The binder covers a largely nonpolar patch on the KDP operon transcriptional regulatory protein KdpE from Tautonia, formed by a proline-bearing loop, a nearby helix with the loop after it, and the end of the last helix. Structures and binding effects here are computed predictions, and none has been measured.

Target: MDTADAPPISPEPPGRPGDGRSILLVEDNRDIARVLSSLLTRAGYRVVTAAGVDDATRVGSACGPFDLLISDLSLPDGSGLDLMRRLGPIPGIAVSGYSTEVDLKECLEAGFIDLLAKPVTFSDLETTIRRVLG

Starting nanobody: QVQLQESGGGLVQPGGSLRLSCAASGSIFSILLAGWYRQAPGKQREQVATINLGGYTRYADSVKGRFTISRDNAKNTVYLQMNSLKPEDTAVYYCNAHVRLDSGRVENSWGQGTQVTVSS

A model of the two together, with the target as the first chain:
Amino acid sequence: MDTADAPPISPEPPGRPGDGRSILLVEDNRDIARVLSSLLTRAGYRVVTAAGVDDATRVGSACGPFDLLISDLSLPDGSGLDLMRRLGPIPGIAVSGYSTEVDLKECLEAGFIDLLAKPVTFSDLETTIRRVLG
Amino acid sequence: QVQLQESGGGLVQPGGSLRLSCAASGSIFSILLAGWYRQAPGKQREQVATINLGGYTRYADSVKGRFTISRDNAKNTVYLQMNSLKPEDTAVYYCNAHVRLDSGRVENSWGQGTQVTVSS
């Protein structure tokens, strides 16, 4: 609001949570991916899911561009940090598992702008998405 | 609070060049992600170019090879060099930045926009 131009570039009135913006959700657990994708879609986002680094890279090329990346840092075929570097600079939220320690500085240098610790509630995720996409 | 101020817009002939600047001010620890977006009358806003903390860049296909985004961290400023300008580049150009504050908090900010008009 106070930035005067936000959301001035949007062609739609403010008030809808997702407002049609697209998210690439990278999560290897199929049940978690399905639940989060469903909740984000209800919130008005267009969600595409991927289960790993290579899958996300292909989807990013075929179904992109995306407004936001949400990615686990530990994926079956590599690191979410590497994925972020491959996709290039778009807003990104990293999600870190309990057994994985990743320096916030390393996440930021790879291009993520925020980091959430698992378990992630939808309320926390949506709050973070709104702040990032503002 | 972070404020972004664009400058460098104006009227230019086709084939000409402009350099846009986006100066960020406030309690800035680092600029994590910055970009230029543009909106022409009657069109949706589109991403033009982005640059992240690591220095990686991304460009819209329509501007590749003609536009270059860069950053000067000492000045907290992001630039867009626009060469070989075409009438289709006419738009209001907005700077966007995700900025980590000295407090550790991340803030998403937008500039007010600067008009670029490419016309004979």

Numbering is sequential along each chain, with no antibody scheme. All swaps are in the binder, and each design is compared with the baseline, the best design so far.

## Design 1: Leu33 and Gly54

What do Leu33Tyr in CDR1 and Gly54His in CDR2 do?

Result: Computed binding goes down sharply. Leu33 rests on the target's Pro89, Ile90 and Pro91, while Gly54 grazes target Glu109. Added bulk may crowd the interface, but the variant cannot be placed reliably.

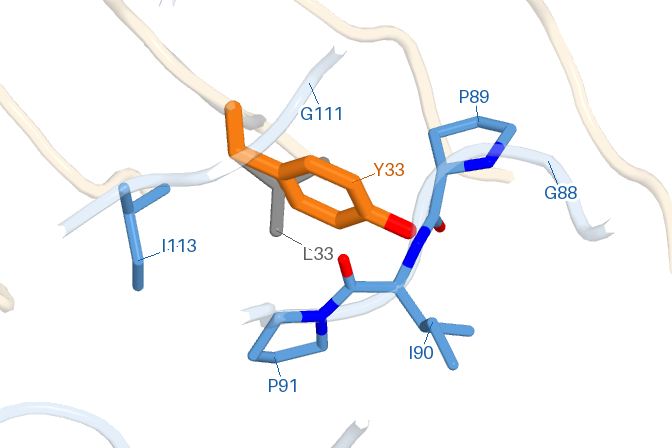
Leu33Tyr overlaid on the baseline pose near target Pro89 to Pro91, with the old side chain gray, the new orange and the target blue. Throughout, dashed lines are the polar contacts of just the one model drawn; only those that persist from model to model count as bonds in the text.

## Design 2: Leu32 and Arg58

How does Leu32Met in CDR1 fare with Arg58Val in CDR2?

Result: The pair is expected to hurt badly. Met32 keeps leucine's contacts with target Leu108 and Ile113. Val58 still meets target Pro89 but loses arginine's contact with Ile90 and hydrogen bond to the Leu87 backbone. The binder shifts, its Arg45 leaving target Ile9 and its Arg100 leaving target Leu108.

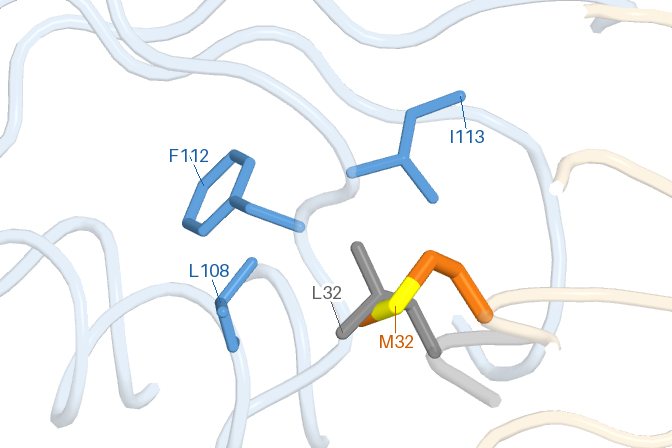
Leu32Met beside target Leu108, Phe112 and Ile113.

## Design 3: Leu32 and Val106

What about Leu32Tyr with Val106Pro in CDR3?

Result: Computed binding falls far below the baseline, with no dependable pose. Tyrosine may be too large or polar for leucine's place on target Leu108 and Ile113. Val106 only brushes target Ile113 and Arg131, but proline could bend CDR3.

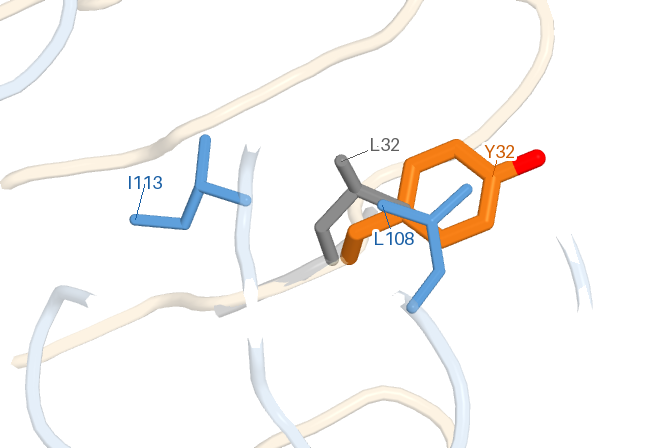
Leu32Tyr beside target Leu108 and Ile113.

## Design 4: Asn52 and Tyr56

Do Asn52Trp and Tyr56Leu, both in CDR2, help or hurt?

Result: They are expected to hurt greatly. Asn52 sits against target Pro89 and Gly111, and Tyr56 skims target Arg85 and Pro89. The new contacts are uncertain, though tryptophan may not fit where a small amide does.

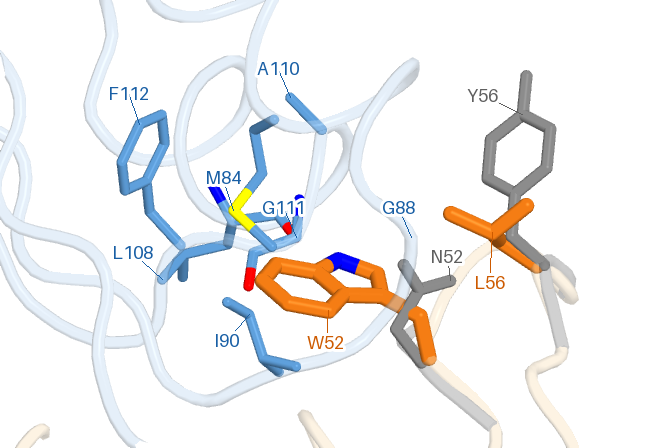
Asn52Trp and Tyr56Leu overlaid on the baseline pose near target Met84, Gly88 and Gly111.

## Design 5: Leu33 and Arg58

What follows from Leu33Pro and Arg58Gln?

Result: Computed binding drops steeply, and the binder's placement is unclear. Proline may distort CDR1 and give up leucine's cover of target Pro89 to Pro91. Glutamine may fall short of the target's Leu87 backbone, which arginine reaches.

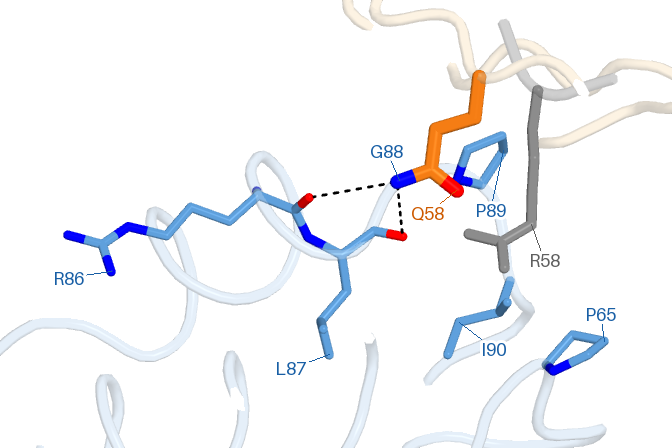
Arg58Gln beside target Leu87, Pro89 and Ile90.

## Design 6: Asn52 and Tyr56

How do Asn52Thr and Tyr56Trp compare with the baseline?

Result: A large loss of binding is predicted. No trustworthy pose explains it, but threonine's branch might sit poorly against target Pro89 and Gly111, or tryptophan might crowd target Arg85.

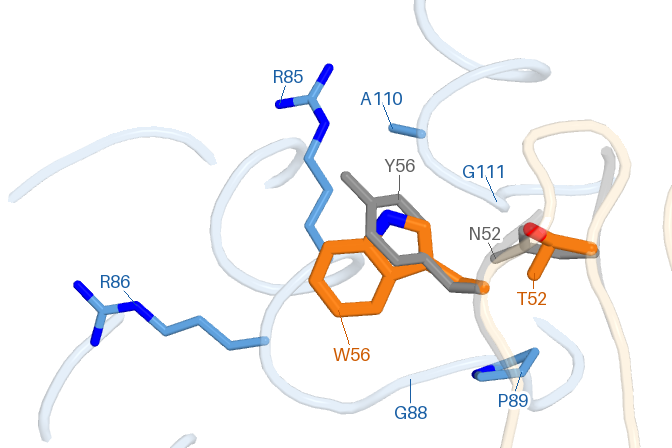
Asn52Thr and Tyr56Trp overlaid on the baseline pose near target Arg85, Pro89 and Gly111.

## Design 7: Leu32 and Thr50

What happens when Leu32Phe joins Thr50Val in CDR2?

Result: Computed binding goes down heavily, leaving the pose unresolved. Valine lacks the hydroxyl that lets threonine hydrogen-bond, as Thr50 does to the target's Pro89 backbone. Phenylalanine's rigid ring may also fit target Leu108 and Ile113 less well than leucine.

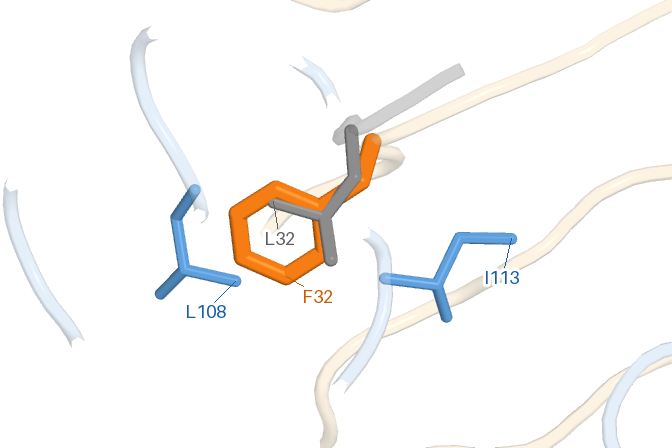
Leu32Phe beside target Leu108 and Ile113.

## Design 8: Leu32 and Asn52

What is the effect of Leu32Met with Asn52Val?

Result: These swaps are expected to hurt severely, and the new contacts cannot be trusted. Valine removes a polar group beside target Pro89 and Gly111. Met32 also appears in Design 2, so either swap could be responsible.

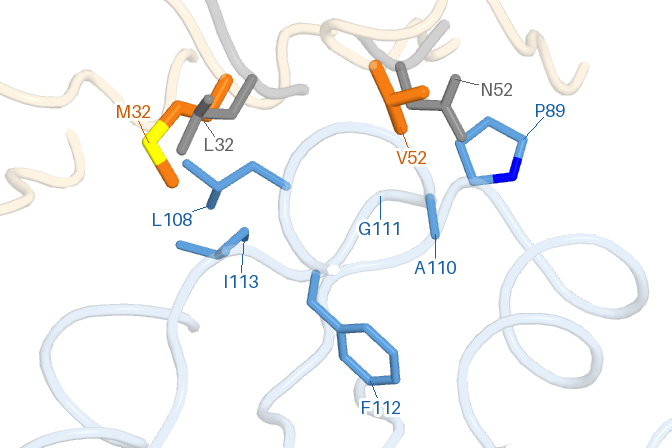
Leu32Met and Asn52Val near target Pro89, Leu108, Gly111 and Ile113.

## Design 9: Asn52 and Tyr56

Which way do Asn52Arg and Tyr56Phe move the prediction?

Result: Computed binding goes far down, without a settled pose. Arginine may be too long for asparagine's place by target Gly111, and it could be repelled by target Arg85. Phe56 keeps the ring but loses the hydroxyl.

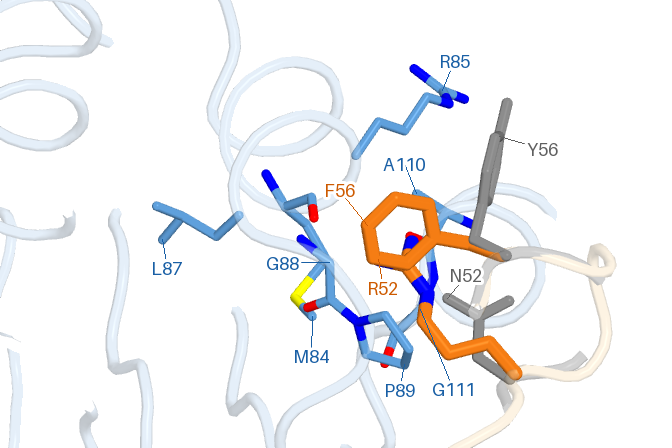
Asn52Arg and Tyr56Phe overlaid on the baseline pose near target Arg85, Pro89 and Gly111.

## Design 10: Thr50 and Arg58

What do Thr50Ala and Arg58Tyr do together?

Result: They are expected to help, and both enter the baseline. Both positions still lie against target Pro89. Yet the hydrogen bonds to the target's Pro89 and Leu87 backbones disappear, as do position 58's contact with target Ile90 and binder Arg100's with target Leu108.

These losses do not explain the gain. Possibly proline's nonpolar ring prefers less polar neighbors, or removing a positive charge suits a target loop next to Arg85 and Arg86.

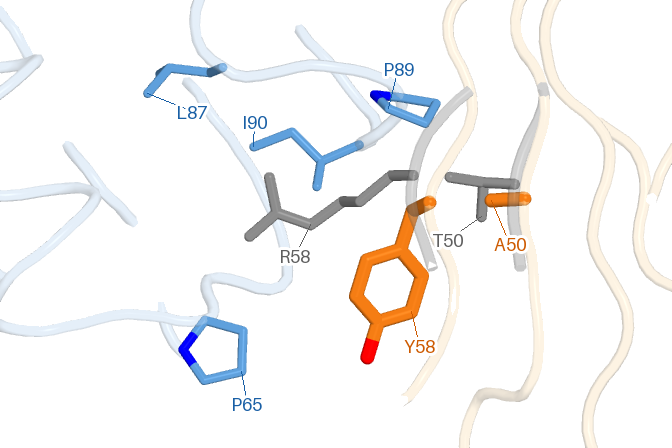
Thr50Ala and Arg58Tyr near target Leu87, Pro89 and Ile90.

## Design 11: Leu33 and Asn108

How does Leu33Val fare with Asn108Arg in CDR3?

Result: Computed binding drops sharply from the new baseline, where binder Asn108 hydrogen-bonds to the backbone of target Val132 and Leu133. Arginine may overshoot that helix end, and valine may not span target Pro89 to Pro91, but no reliable pose confirms either idea.

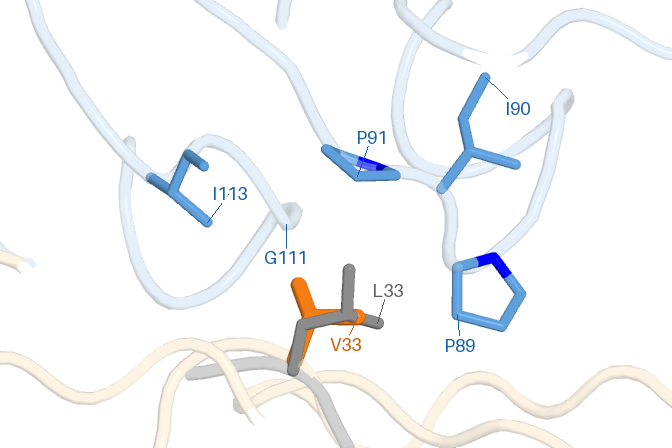
Leu33Val beside target Pro89, Ile90 and Pro91.

## Design 12: Asn52 and Asn108

Do Asn52Ser and Asn108Asp help or hurt?

Result: The combination is expected to hurt greatly, and its placement is uncertain. Unlike asparagine, aspartate's side chain cannot donate hydrogen bonds to the carbonyls of target Val132 and Leu133. Serine may leave a gap by target Pro89 and Gly111.

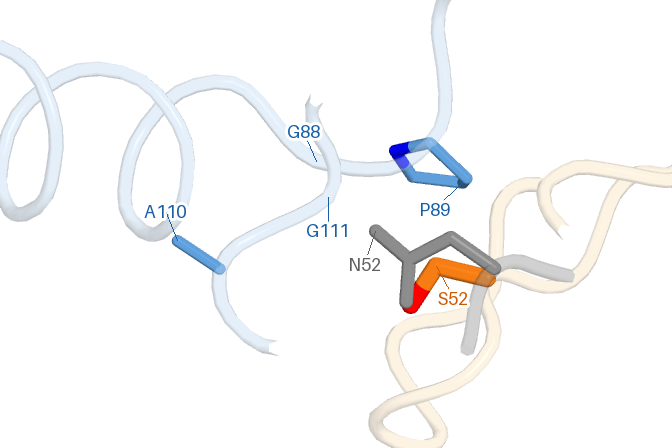
Asn52Ser overlaid on the baseline pose near target Pro89 and Gly111.

## Design 13: Ile51 and Asn52

What comes of Ile51Gln and Asn52Lys in CDR2?

Result: Computed binding goes down steeply. Gln51 loses isoleucine's faint touch on target Pro89. Lys52 leaves that proline, stays on target Gly111 and hydrogen-bonds to the target backbone at Met84, Leu87, Gly88 and Ala110. Binder Val106 also gains contact with target Ile113. The cost of burying lysine's charge, or of losing isoleucine's support for CDR2, may outweigh these additions.

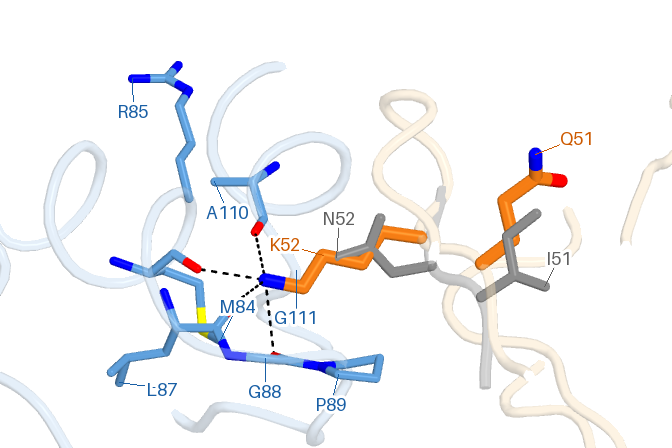
Ile51Gln and Asn52Lys near target Met84, Leu87, Gly88 and Ala110.

## Design 14: Leu33 and Leu53

What about Leu33Ala with Leu53Lys in CDR2?

Result: This pair is expected to hurt badly. Ala33 hardly reaches target Pro89 to Pro91, and Lys53 gives up leucine's hold on target Leu108 and Glu109, suggesting that nonpolar bulk matters here. The binder shifts: its Leu32 leaves target Leu108, its Tyr58 leaves target Pro89, and its His98 trades target Ile113 for Pro91.

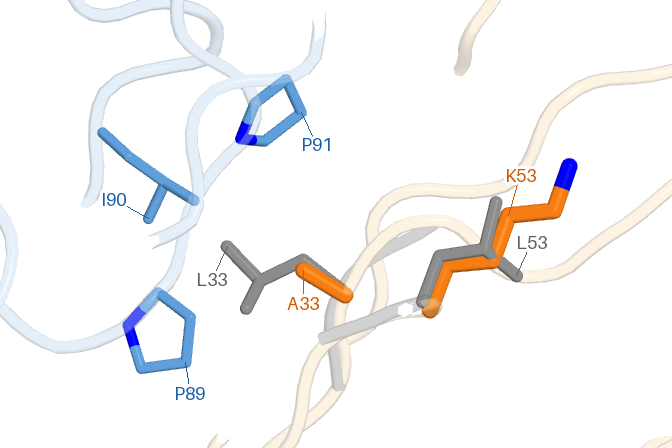
Leu33Ala and Leu53Lys with target Pro89 to Pro91, the baseline binder overlaid on the new pose.

## Design 15: Leu33 and Tyr56

How do Leu33Val and Tyr56Met perform?

Result: Computed binding falls a long way, with no clear pose. In the baseline, Tyr56 lies against target Arg85, and methionine may be a poorer partner for arginine than an aromatic ring. Valine again shortens the side chain facing target Pro89 to Pro91.

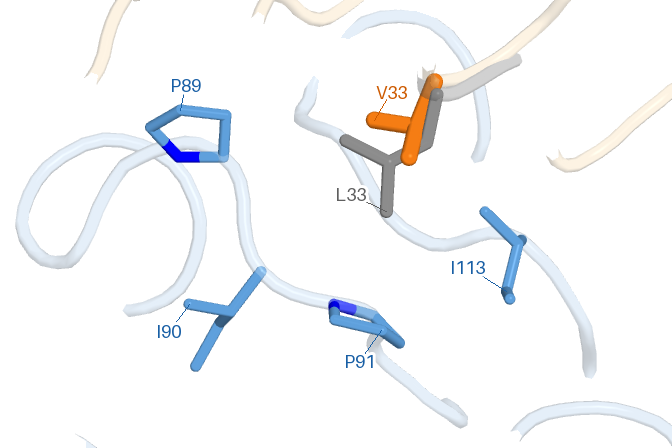
Leu33Val overlaid on the baseline pose near target Pro89, Ile90 and Pro91.

## Design 16: Leu53 and Tyr58

What happens with Leu53Phe and Tyr58Glu?

Result: Computed binding goes up, and both swaps are kept. Phe53 retains target Leu108 and Glu109 as partners, and Glu58 retains target Pro89, so the contacts alone give no reason. The ring may cover the helix more fully, and glutamate may complement the target's nearby arginines.

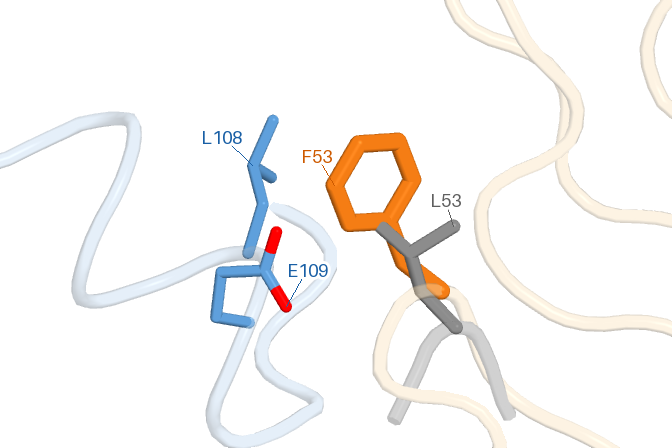
Leu53Phe beside target Leu108 and Glu109.

## What the target wants

Design 16 is the best overall, carrying Thr50Ala, Leu53Phe and Arg58Glu relative to the start. Its predicted binding is far better than the starting nanobody's, and its interface is modelled with confidence.

Final design: QVQLQESGGGLVQPGGSLRLSCAASGSIFSILLAGWYRQAPGKQREQVAAINFGGYTEYADSVKGRFTISRDNAKNTVYLQMNSLKPEDTAVYYCNAHVRLDSGRVENSWGQGTQVTVSS

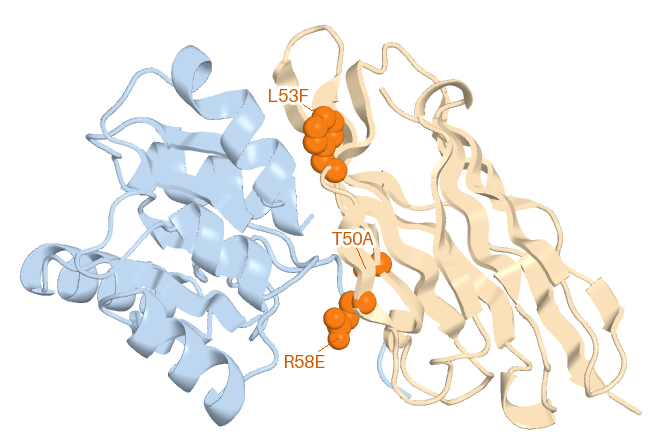
The final complex, with the target pale blue, the binder pale orange, and binder Ala50, Phe53 and Glu58 as orange spheres.

The predictions favor nonpolar cover: binder Leu32 on target Leu108 and Ile113, Leu33 on target Pro89 to Pro91, and a large hydrophobic residue at 53 on target Leu108 and Glu109. Around these, the binder keeps compact Asn52 by target Pro89 and Gly111, aromatic Tyr56 on target Arg85, and His98 and Asn108 hydrogen-bonded to the target's Val132 backbone.

Binder positions 50 and 58 can give up their hydrogen bonds, with alanine at 50 and tyrosine or glutamate at 58 appearing in favored designs. The predictions argue against resizing the two CDR1 leucines, replacing binder Asn52, Tyr56 or Asn108, or putting lysine at 53. Because the swaps all come in pairs, each single-position preference remains an inference.